The target was 2'-deoxynucleoside 5'-phosphate N-hydrolase 1 from a Patescibacteria bacterium.

Target sequence: MKIFVTHSSDIDVKTDLYDPIRNSDFNAQHEIKLPQEFGKETITKEMIQSQDLIIAESSMPSTGSGIELGWADMYGVPIVNIYKKGSKSSSSMRYVTDVHIEYIDTEDMITKLRDYINNHIIM

Starting antibody Fv, numbered sequentially along each chain: VH: EVKLEESGGGLVQPGGSMKLSCAASGFGYRVLGSNWVRQSPEKGLEWVAEIPGKPERIAIYYAESVKERFTILRDDSKSSVYLQMNSLRAEDTGIYYCSRLIFSEEEEDGVFYRVWGAGTTVTVSS VL: DIQMTQSPTSLSASVGETVTITCRTSENVYGDLTWYQQKQGKSPQVLVYNADNLADGVPSRFSGSGSGTQYSLKINSLQPEDFGTYYCQHDYDYPLTFGGGTKLEIK

Folding the sequences together gives this model.
Amino acid sequence: MKIFVTHSSDIDVKTDLYDPIRNSDFNAQHEIKLPQEFGKETITKEMIQSQDLIIAESSMPSTGSGIELGWADMYGVPIVNIYKKGSKSSSSMRYVTDVHIEYIDTEDMITKLRDYINNHIIM
Amino acid sequence: EVKLEESGGGLVQPGGSMKLSCAASGFGYRVLGSNWVRQSPEKGLEWVAEIPGKPERIAIYYAESVKERFTILRDDSKSSVYLQMNSLRAEDTGIYYCSRLIFSEEEEDGVFYRVWGAGTTVTVSS
Amino acid sequence: DIQMTQSPTSLSASVGETVTITCRTSENVYGDLTWYQQKQGKSPQVLVYNADNLADGVPSRFSGSGSGTQYSLKINSLQPEDFGTYYCQHDYDYPLTFGGGTKLEIK
Repeated sequence: MKIFVTHSSDIDVKTDLYDPIRNSDFNAQHEIKLPQEFGKETITKEMIQSQDLIIAESSMPSTGSGIELGWADMYGVPIVNIYKKGSKSSSSMRYVTDVHIEYIDTEDMITKLRDYINNHIIM
Repeated sequence: EVKLEESGGGLVQPGGSMKLSCAASGFGYRVLGSNWVRQSPEKGLEWVAEIPGKPERIAIYYAESVKERFTILRDDSKSSVYLQMNSLRAEDTGIYYCSRLIFSEEEEDGVFYRVWGAGTTVTVSS
Repeated sequence: DIQMTQSPTSLSASVGETVTITCRTSENVYGDLTWYQQKQGKSPQVLVYNADNLADGVPSRFSGSGSGTQYSLKINSLQPEDFGTYYCQHDYDYPLTFGGGTKLEIK
């Protein structure tokens, strides 16, 4: 599957999101795009349209309004919202997806992502 | 350009029913969610209900003051949203606006737009 | 429910002045806050979304700021067309409550 990950700018992306995904057992099984992982890059609507799944980490409320999520919703690319327990994921995520997964820590996040991906390999 | 037009308001007795309509026009946008908001001199602006922009989404929300009396509905074939109001009370009197959150990719850099109609007046009077 | 407290309730100011309207929330809304302008007899119009983003077509003399439980709308160099009522609303949790409004009158 081609999987694109979006996130809030207020999260420690490398430590809390990117490294756990790259170290996961499902990383090699999918084409996972982690934007800006290797430096600056422009995210285009064609890149979003080509994805099979969008994973949105939304522990900071402003992420639900991002242009990538608007493109994904417009082009029918499935979106899964993930957020950390104790944060209140932005209610604006409700506009682009009905799938909302709460996680308690990085290990739980990876477990829940694995389970979701394995159950939704085909769009 | 997206435009919203409400209709169906008027005078109704307490305990009565009324159905409001909100029709949209325009092209080149995705509806993300539709809302009813009402306004009275006593309470100002008051959010009433929200329905998602897509039929596969199931989460519909109501203000507690209208829950179980009002139903928000969508007909995508007519680009319309409705508010069915039952068991109307005097405190339901006000101007009812429809409002939609839309997304357009044209030149707005991924900014959501919230569009409002001009409103329709509901008067609940004994 | 998140209570939204606007201040002042009403305000009179002269053309060319700078005014600030505040919105205090009963709990953190994390910047999910919209400012509206409503002119007499018209529907509300978005000025600022997500606390500090100007809506398309809004003059740059308007600005929003704030975080947590306190948010502000600032109007620099007040113009005659800025007369009206200003509302804040959060979009953080249901119900999506509004502030009580601030009526701005131009002297």

All structures and outcomes here were computed, and none was measured in an assay.

## Mutant 1: VH L101A

VH L101A was predicted to destabilize the complex. In CDR-H3, Leu101 had packed against target Tyr95, and with alanine there the model could not place the antibody reliably. A methyl group was probably too short to support that ring.

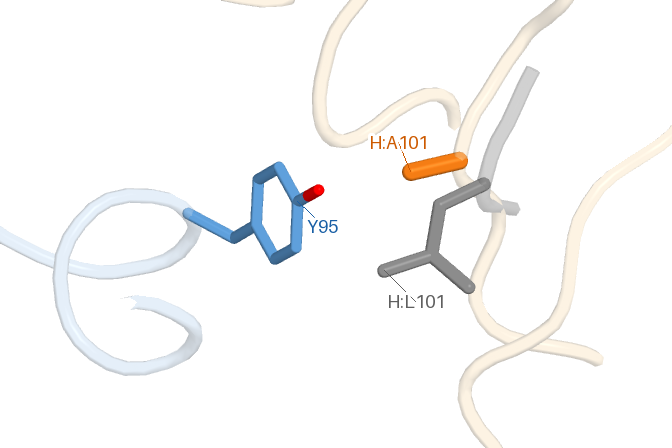
VH L101A beside target Tyr95, with the old side chain gray, the new one orange and the target blue. Each close-up shows one of several predicted models, with close polar atoms joined by dashes; a bond that most other predictions lack is treated as absent in the text.

## Mutant 2: VH R30Y, E56G and I102V

Introduced together, VH R30Y, E56G and I102V improved the predicted affinity, and this became the baseline. In CDR-H1, Arg30 had rested against target Met74. Tyrosine kept that contact, packed on target Asp73 and hydrogen-bonded to its side chain and backbone. VH positions 56 and 102 contributed little contact before or after, while VH Glu105 exchanged its salt bridge to target Lys45 for a backbone hydrogen bond. The tyrosine was the likeliest contributor, though it was not tested alone.

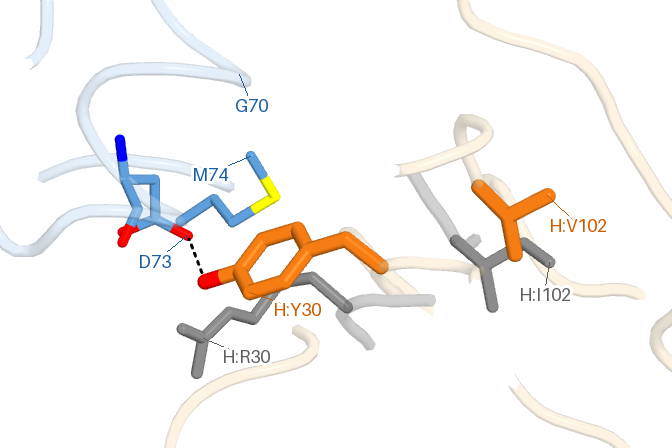
VH R30Y and I102V with target Gly70, Asp73 and Met74.

## Mutant 3: VH R57I, VL Y92F and Y94R

What VH R57I with VL Y92F and Y94R did was reduce predicted binding. Isoleucine in CDR-H2 gave up Arg57's salt bridge to target Asp73 and its hydrogen bond to the target Val96 backbone. In CDR-L3, Phe92 kept target Lys88 but lost Pro61. The new VL arginine reached the backbone of target Arg94, at the price of bringing two positive charges together.

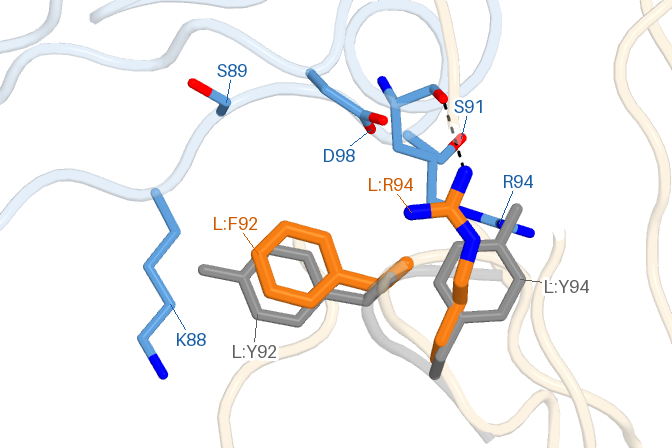
VL Y92F and Y94R near target Lys88, Ser91 and Arg94, with the old binder laid onto the new pose.

## Mutant 4: VH Y30F, L32T and G33R

For the complex, VH Y30F, L32T and G33R made a strongly affinity-reducing change in the prediction. No dependable pose emerged, so any explanation was inference. Phenylalanine lacked the hydroxyl available for bonding to target Asp73, threonine offered target Tyr95 less surface than leucine, and arginine added bulk where glycine had just grazed that ring.

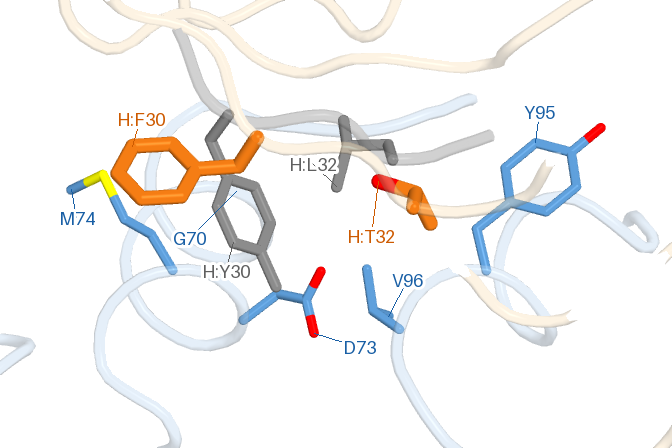
VH Y30F and L32T with target Asp73, Met74 and Tyr95.

## Mutant 5: VH L101R and G110D, VL D91N

VH L101R and G110D with VL D91N amounted to a large predicted downgrade. Again the binding mode was unresolved. The VH edits put charges where Leu101 had met target Tyr95 and Gly110 had brushed target Ile67, plausibly poor surroundings for them. VL Asp91 had only skimmed target Ser91 and Tyr95.

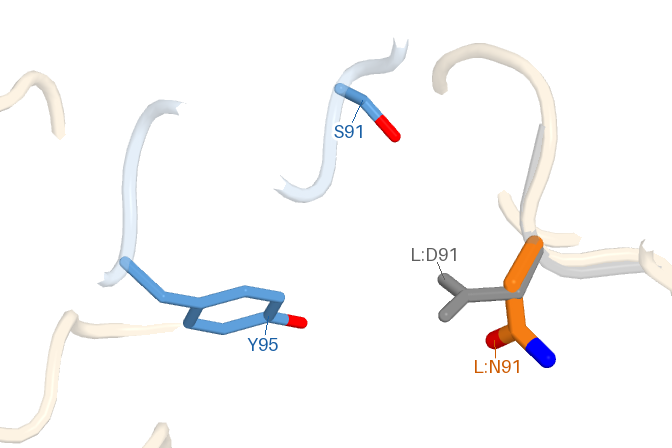
VL D91N near target Ser91 and Tyr95, with the variant laid onto the earlier design's pose.

## Mutant 6: VH Y30R and K54L, VL Y30I

VH Y30R and K54L with VL Y30I destabilized the modelled complex. The restored VH Arg30 formed a salt bridge with target Asp73, but Leu54 lost the lysine's packing and backbone hydrogen bond to that same residue. VL Ile30 still packed on target Pro61, so suspicion fell on the VH pair.

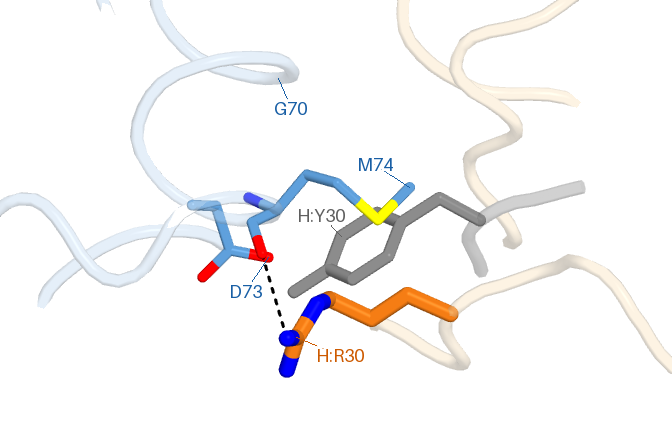
VH Y30R with target Gly70, Asp73 and Met74.

## Mutant 7: VH E105I, VL D32E and Y92D

With VH E105I and VL D32E and Y92D introduced, predicted affinity improved, and all three entered the baseline. VH Ile105 kept the backbone hydrogen bond to target Lys45 and offered target Met74 a nonpolar partner. In CDR-L1, Glu32, one methylene longer than aspartate, hydrogen-bonded to both the side chain and backbone of target Ser91. VL Asp92 traded the tyrosine's packing for a salt bridge with target Lys88. Each looked sensible, but their shares could not be separated.

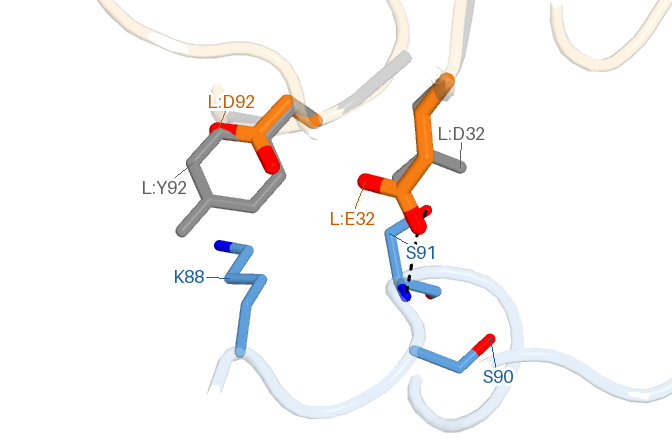
VL D32E and Y92D near target Lys88, Ser90 and Ser91, with the old binder laid onto the new pose.

## Mutant 8: VH I58L, L101F and G110W

The effect of VH I58L, L101F and G110W was to reduce predicted binding. Leu58 gained contact with target Asp98, Phe101 stayed on target Tyr95, and Trp110 reached target Ser65, Ile67 and Trp71. Against those additions, VH Phe103 lost target Met74. The extra bulk may have disturbed CDR-H3, but the contacts did not clearly explain the decline.

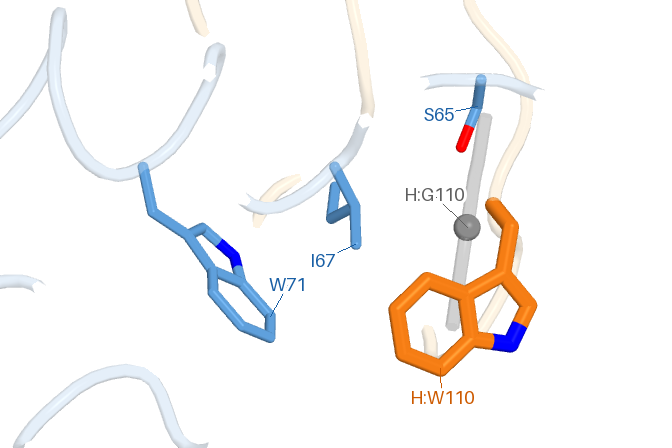
VH G110W with target Ser65, Ile67 and Trp71.

## Mutant 9: VH Y30R and K54P, VL Y30V

VH Y30R and K54P with VL Y30V were an affinity-reducing combination in the model. VH Arg30 again paired with target Asp73, while Pro54 forfeited the lysine's salt bridge, hydrogen bond and packing there. VL Val30 kept the tyrosine's contact with target Lys88. As in mutant 6, arginine at VH 30 apparently could not stand in for Tyr30 and Lys54 together.

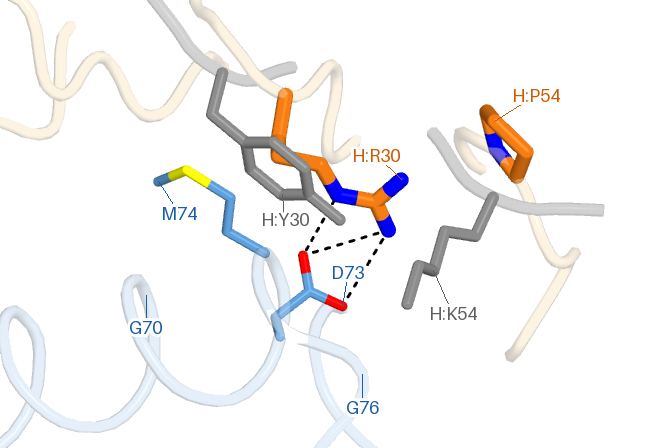
VH Y30R and K54P with target Asp73, Met74 and Gly76.

## Mutant 10: VH E50D, K54P and R57F

Think of VH E50D, K54P and R57F as a large downgrade to predicted binding. The model settled on no trustworthy arrangement. Glu50 had salt-bridged target Arg94 and hydrogen-bonded to Tyr95, which the shorter aspartate might not reach. The other two edits removed both CDR-H2 positive charges paired with target Asp73.

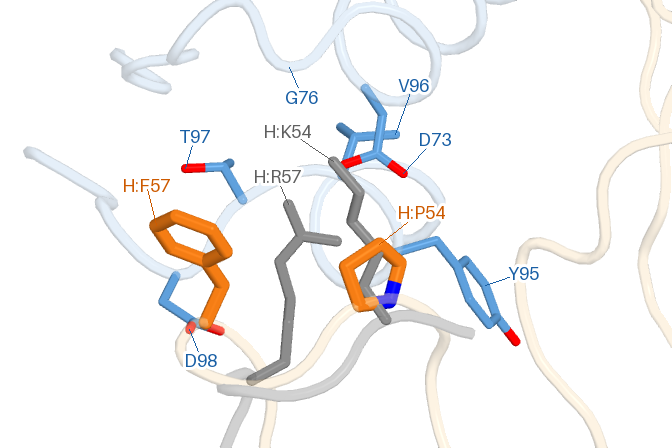
VH R57F and K54P near target Asp73, Val96 and Asp98, with the variant laid onto the earlier design's pose.

## Mutant 11: VL D91R

VL D91R destabilized the predicted complex. Arginine retained the backbone hydrogen bond to target Ser91 and added bonds to target Arg94 and Tyr95. However, it set a positive charge beside Arg94, whose salt bridge with VH Glu50 disappeared, as did the packing of VH Leu32 on Tyr95. The new bonds apparently did not pay for that disruption.

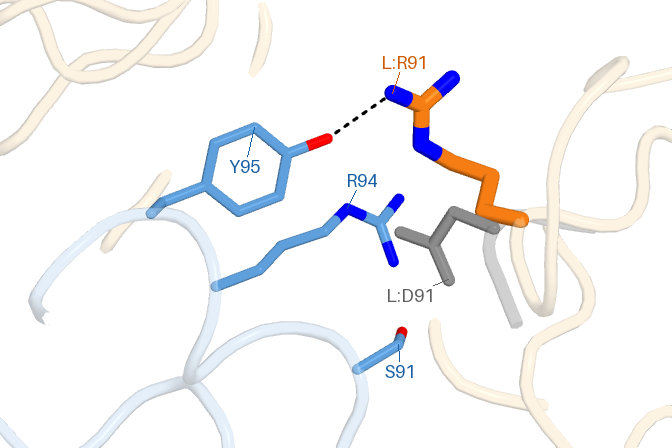
VL D91R with target Ser91, Arg94 and Tyr95.

## Mutant 12: VH L101V, F103W and R114V

Introducing VH L101V, F103W and R114V severely compromised predicted affinity. Phe103 had lain across target Ile67, Gly70, Trp71 and Met74. Tryptophan picked up Gly66 but lost the last two, suggesting that the larger ring fitted this helical face poorly. Val101 still touched target Tyr95, whereas Val114 lost the arginine's hydrogen bond to it, although it also removed a positive charge near target Arg94.

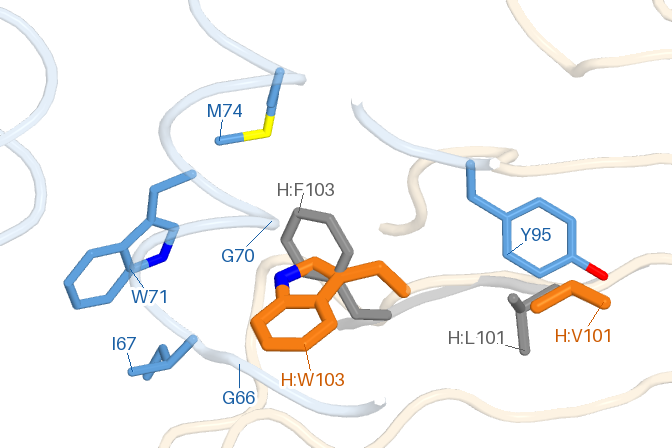
VH F103W and L101V with target Ile67, Gly70, Trp71, Met74 and Tyr95.

## Mutant 13: VH L32Y, L101I and V111Y

What VH L32Y, L101I and V111Y did was cut predicted binding sharply. Tyr32 extended beyond target Tyr95 to Gly70, Asp73 and Val96, Ile101 remained on Tyr95, and Tyr111 found no lasting partner. Elsewhere, VH Ile105 lost its bond to target Lys45 and VH Phe112 left target Gly66. Crowding may have shifted CDR-H3, though the contacts hardly accounted for so large a drop.

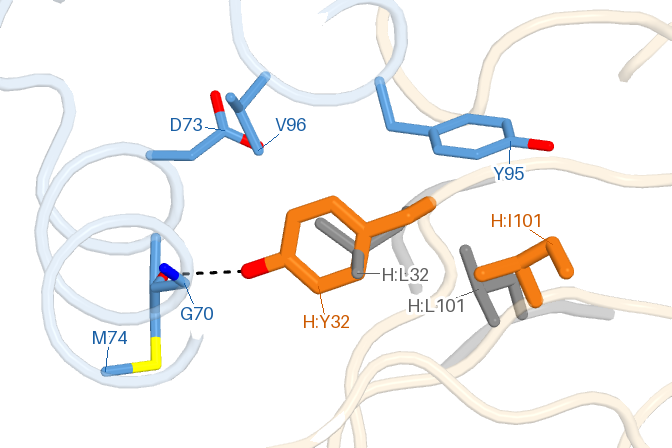
VH L32Y and L101I with target Gly70, Asp73, Tyr95 and Val96.

## Mutant 14: VH F103E and I105E, VL E32R

For the complex, VH F103E and I105E with VL E32R were predicted to be strongly affinity-reducing. No credible pose remained. Glutamate at VH 103 put a charge against a largely nonpolar patch, and VL Arg32 replaced the carboxylate suited to target Ser91. VH Glu105 had been present in earlier baselines, making it the least likely main cause.

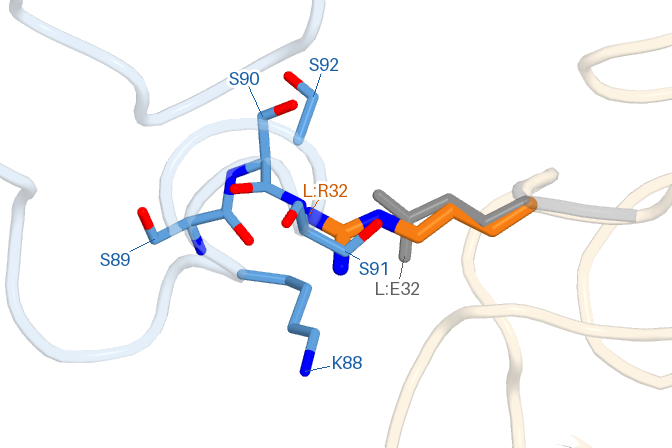
VL E32R near target Lys88, Ser90 and Ser91, with the variant laid onto the earlier design's pose.

## Mutant 15: VH L101I and F103L, VL Y30R

VH L101I and F103L with VL Y30R came out as a downgrade to predicted binding. Ile101 stayed on target Tyr95, but Leu103 covered only target Gly70 and Trp71, losing Ile67 and Met74. VL Arg30 added hydrogen bonds to the backbone of target Ser59 and Lys88, while VH Glu50 lost its salt bridge to target Arg94. The peripheral gains seemingly could not offset the central losses.

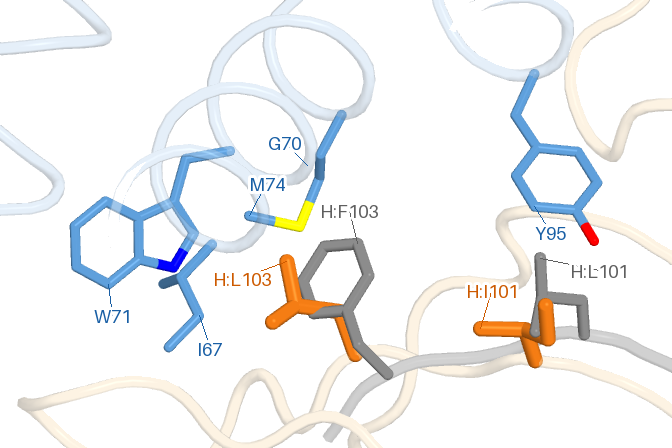
VH F103L and L101I with target Ile67, Gly70, Trp71, Met74 and Tyr95.

## Mutant 16: VH F112N

VH F112N was computed to destabilize the complex. The CDR-H3 phenylalanine had lain over target Gly66 and Gly70, where the absence of side chains lets a ring approach the helix closely. Asparagine made no stable contact, and VH Phe103 and Arg114 lost their holds on target Met74 and Tyr95, respectively. The ring probably braced the loop as well.

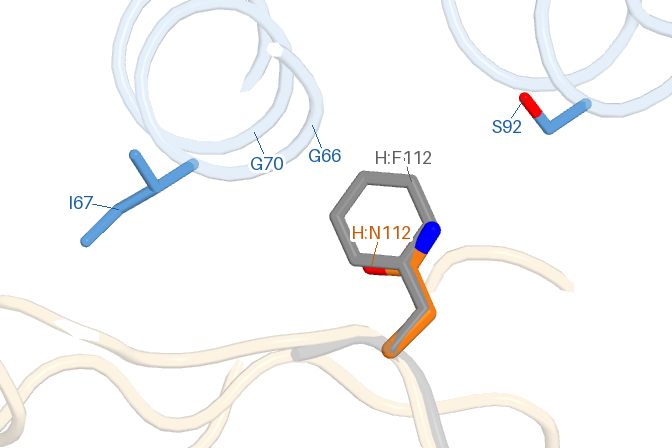
VH F112N with target Gly66, Ile67, Gly70 and Ser92.

## Mutant 17: VH P52I

Introduced alone, VH P52I greatly improved predicted affinity and was kept. Proline at this CDR-H2 position had made no consistent target contact, whereas isoleucine packed against target Arg94 and Tyr95. It probably filled unused space beside two residues the antibody already held, and releasing proline's backbone constraint may also have helped.

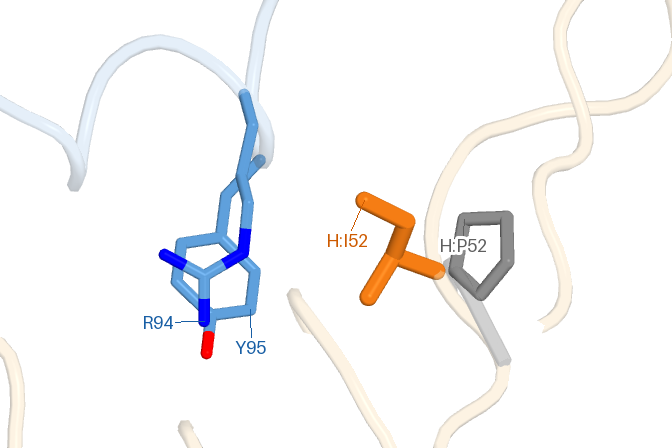
VH P52I with target Arg94 and Tyr95.

## The final design

Mutant 17 was the best overall, with a confidently modelled interface and predicted binding far above the start. It carried VH R30Y, P52I, E56G, I102V and E105I, with VL D32E and Y92D.

Final sequence: VH: EVKLEESGGGLVQPGGSMKLSCAASGFGYYVLGSNWVRQSPEKGLEWVAEIIGKPGRIAIYYAESVKERFTILRDDSKSSVYLQMNSLRAEDTGIYYCSRLVFSIEEEDGVFYRVWGAGTTVTVSS VL: DIQMTQSPTSLSASVGETVTITCRTSENVYGELTWYQQKQGKSPQVLVYNADNLADGVPSRFSGSGSGTQYSLKINSLQPEDFGTYYCQHDDDYPLTFGGGTKLEIK

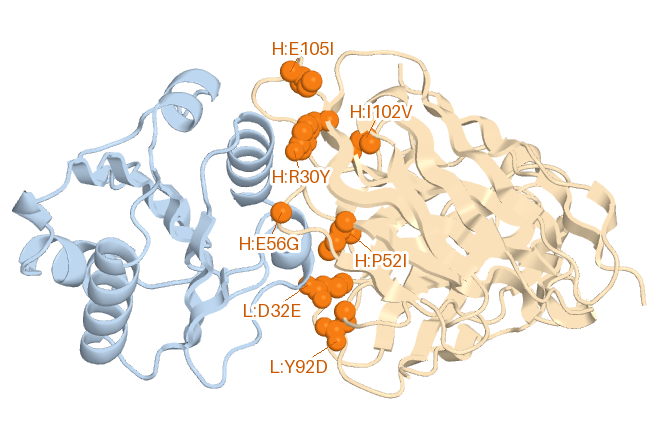
The whole final complex, with the target pale blue, the binder pale orange and side chains that differ from the start as orange spheres.

## What the target wants

The predictions favored surrounding target Tyr95 with aliphatic side chains, leucine at VH 32 and 101 and isoleucine at VH 52, and meeting target Arg94 with acids at VH 50 and VL 91. The helical face from target Gly66 to Met74 suited phenylalanines at VH 103 and 112. Target Asp73 was best served by VH Tyr30, Lys54 and Arg57, and target Lys88 and Ser91 by VL Asp92 and Glu32. Single edits supported the choices at VH 52, 101 and 112 and VL 91, while the rest depended on combined edits and modelled contacts.

The predictions disfavored adding positive charge beside target Arg94, stripping partners from target Asp73, and resizing or polarizing the nonpolar CDR-H3 anchors. Extra contacts tended not to help when established ones were lost in exchange.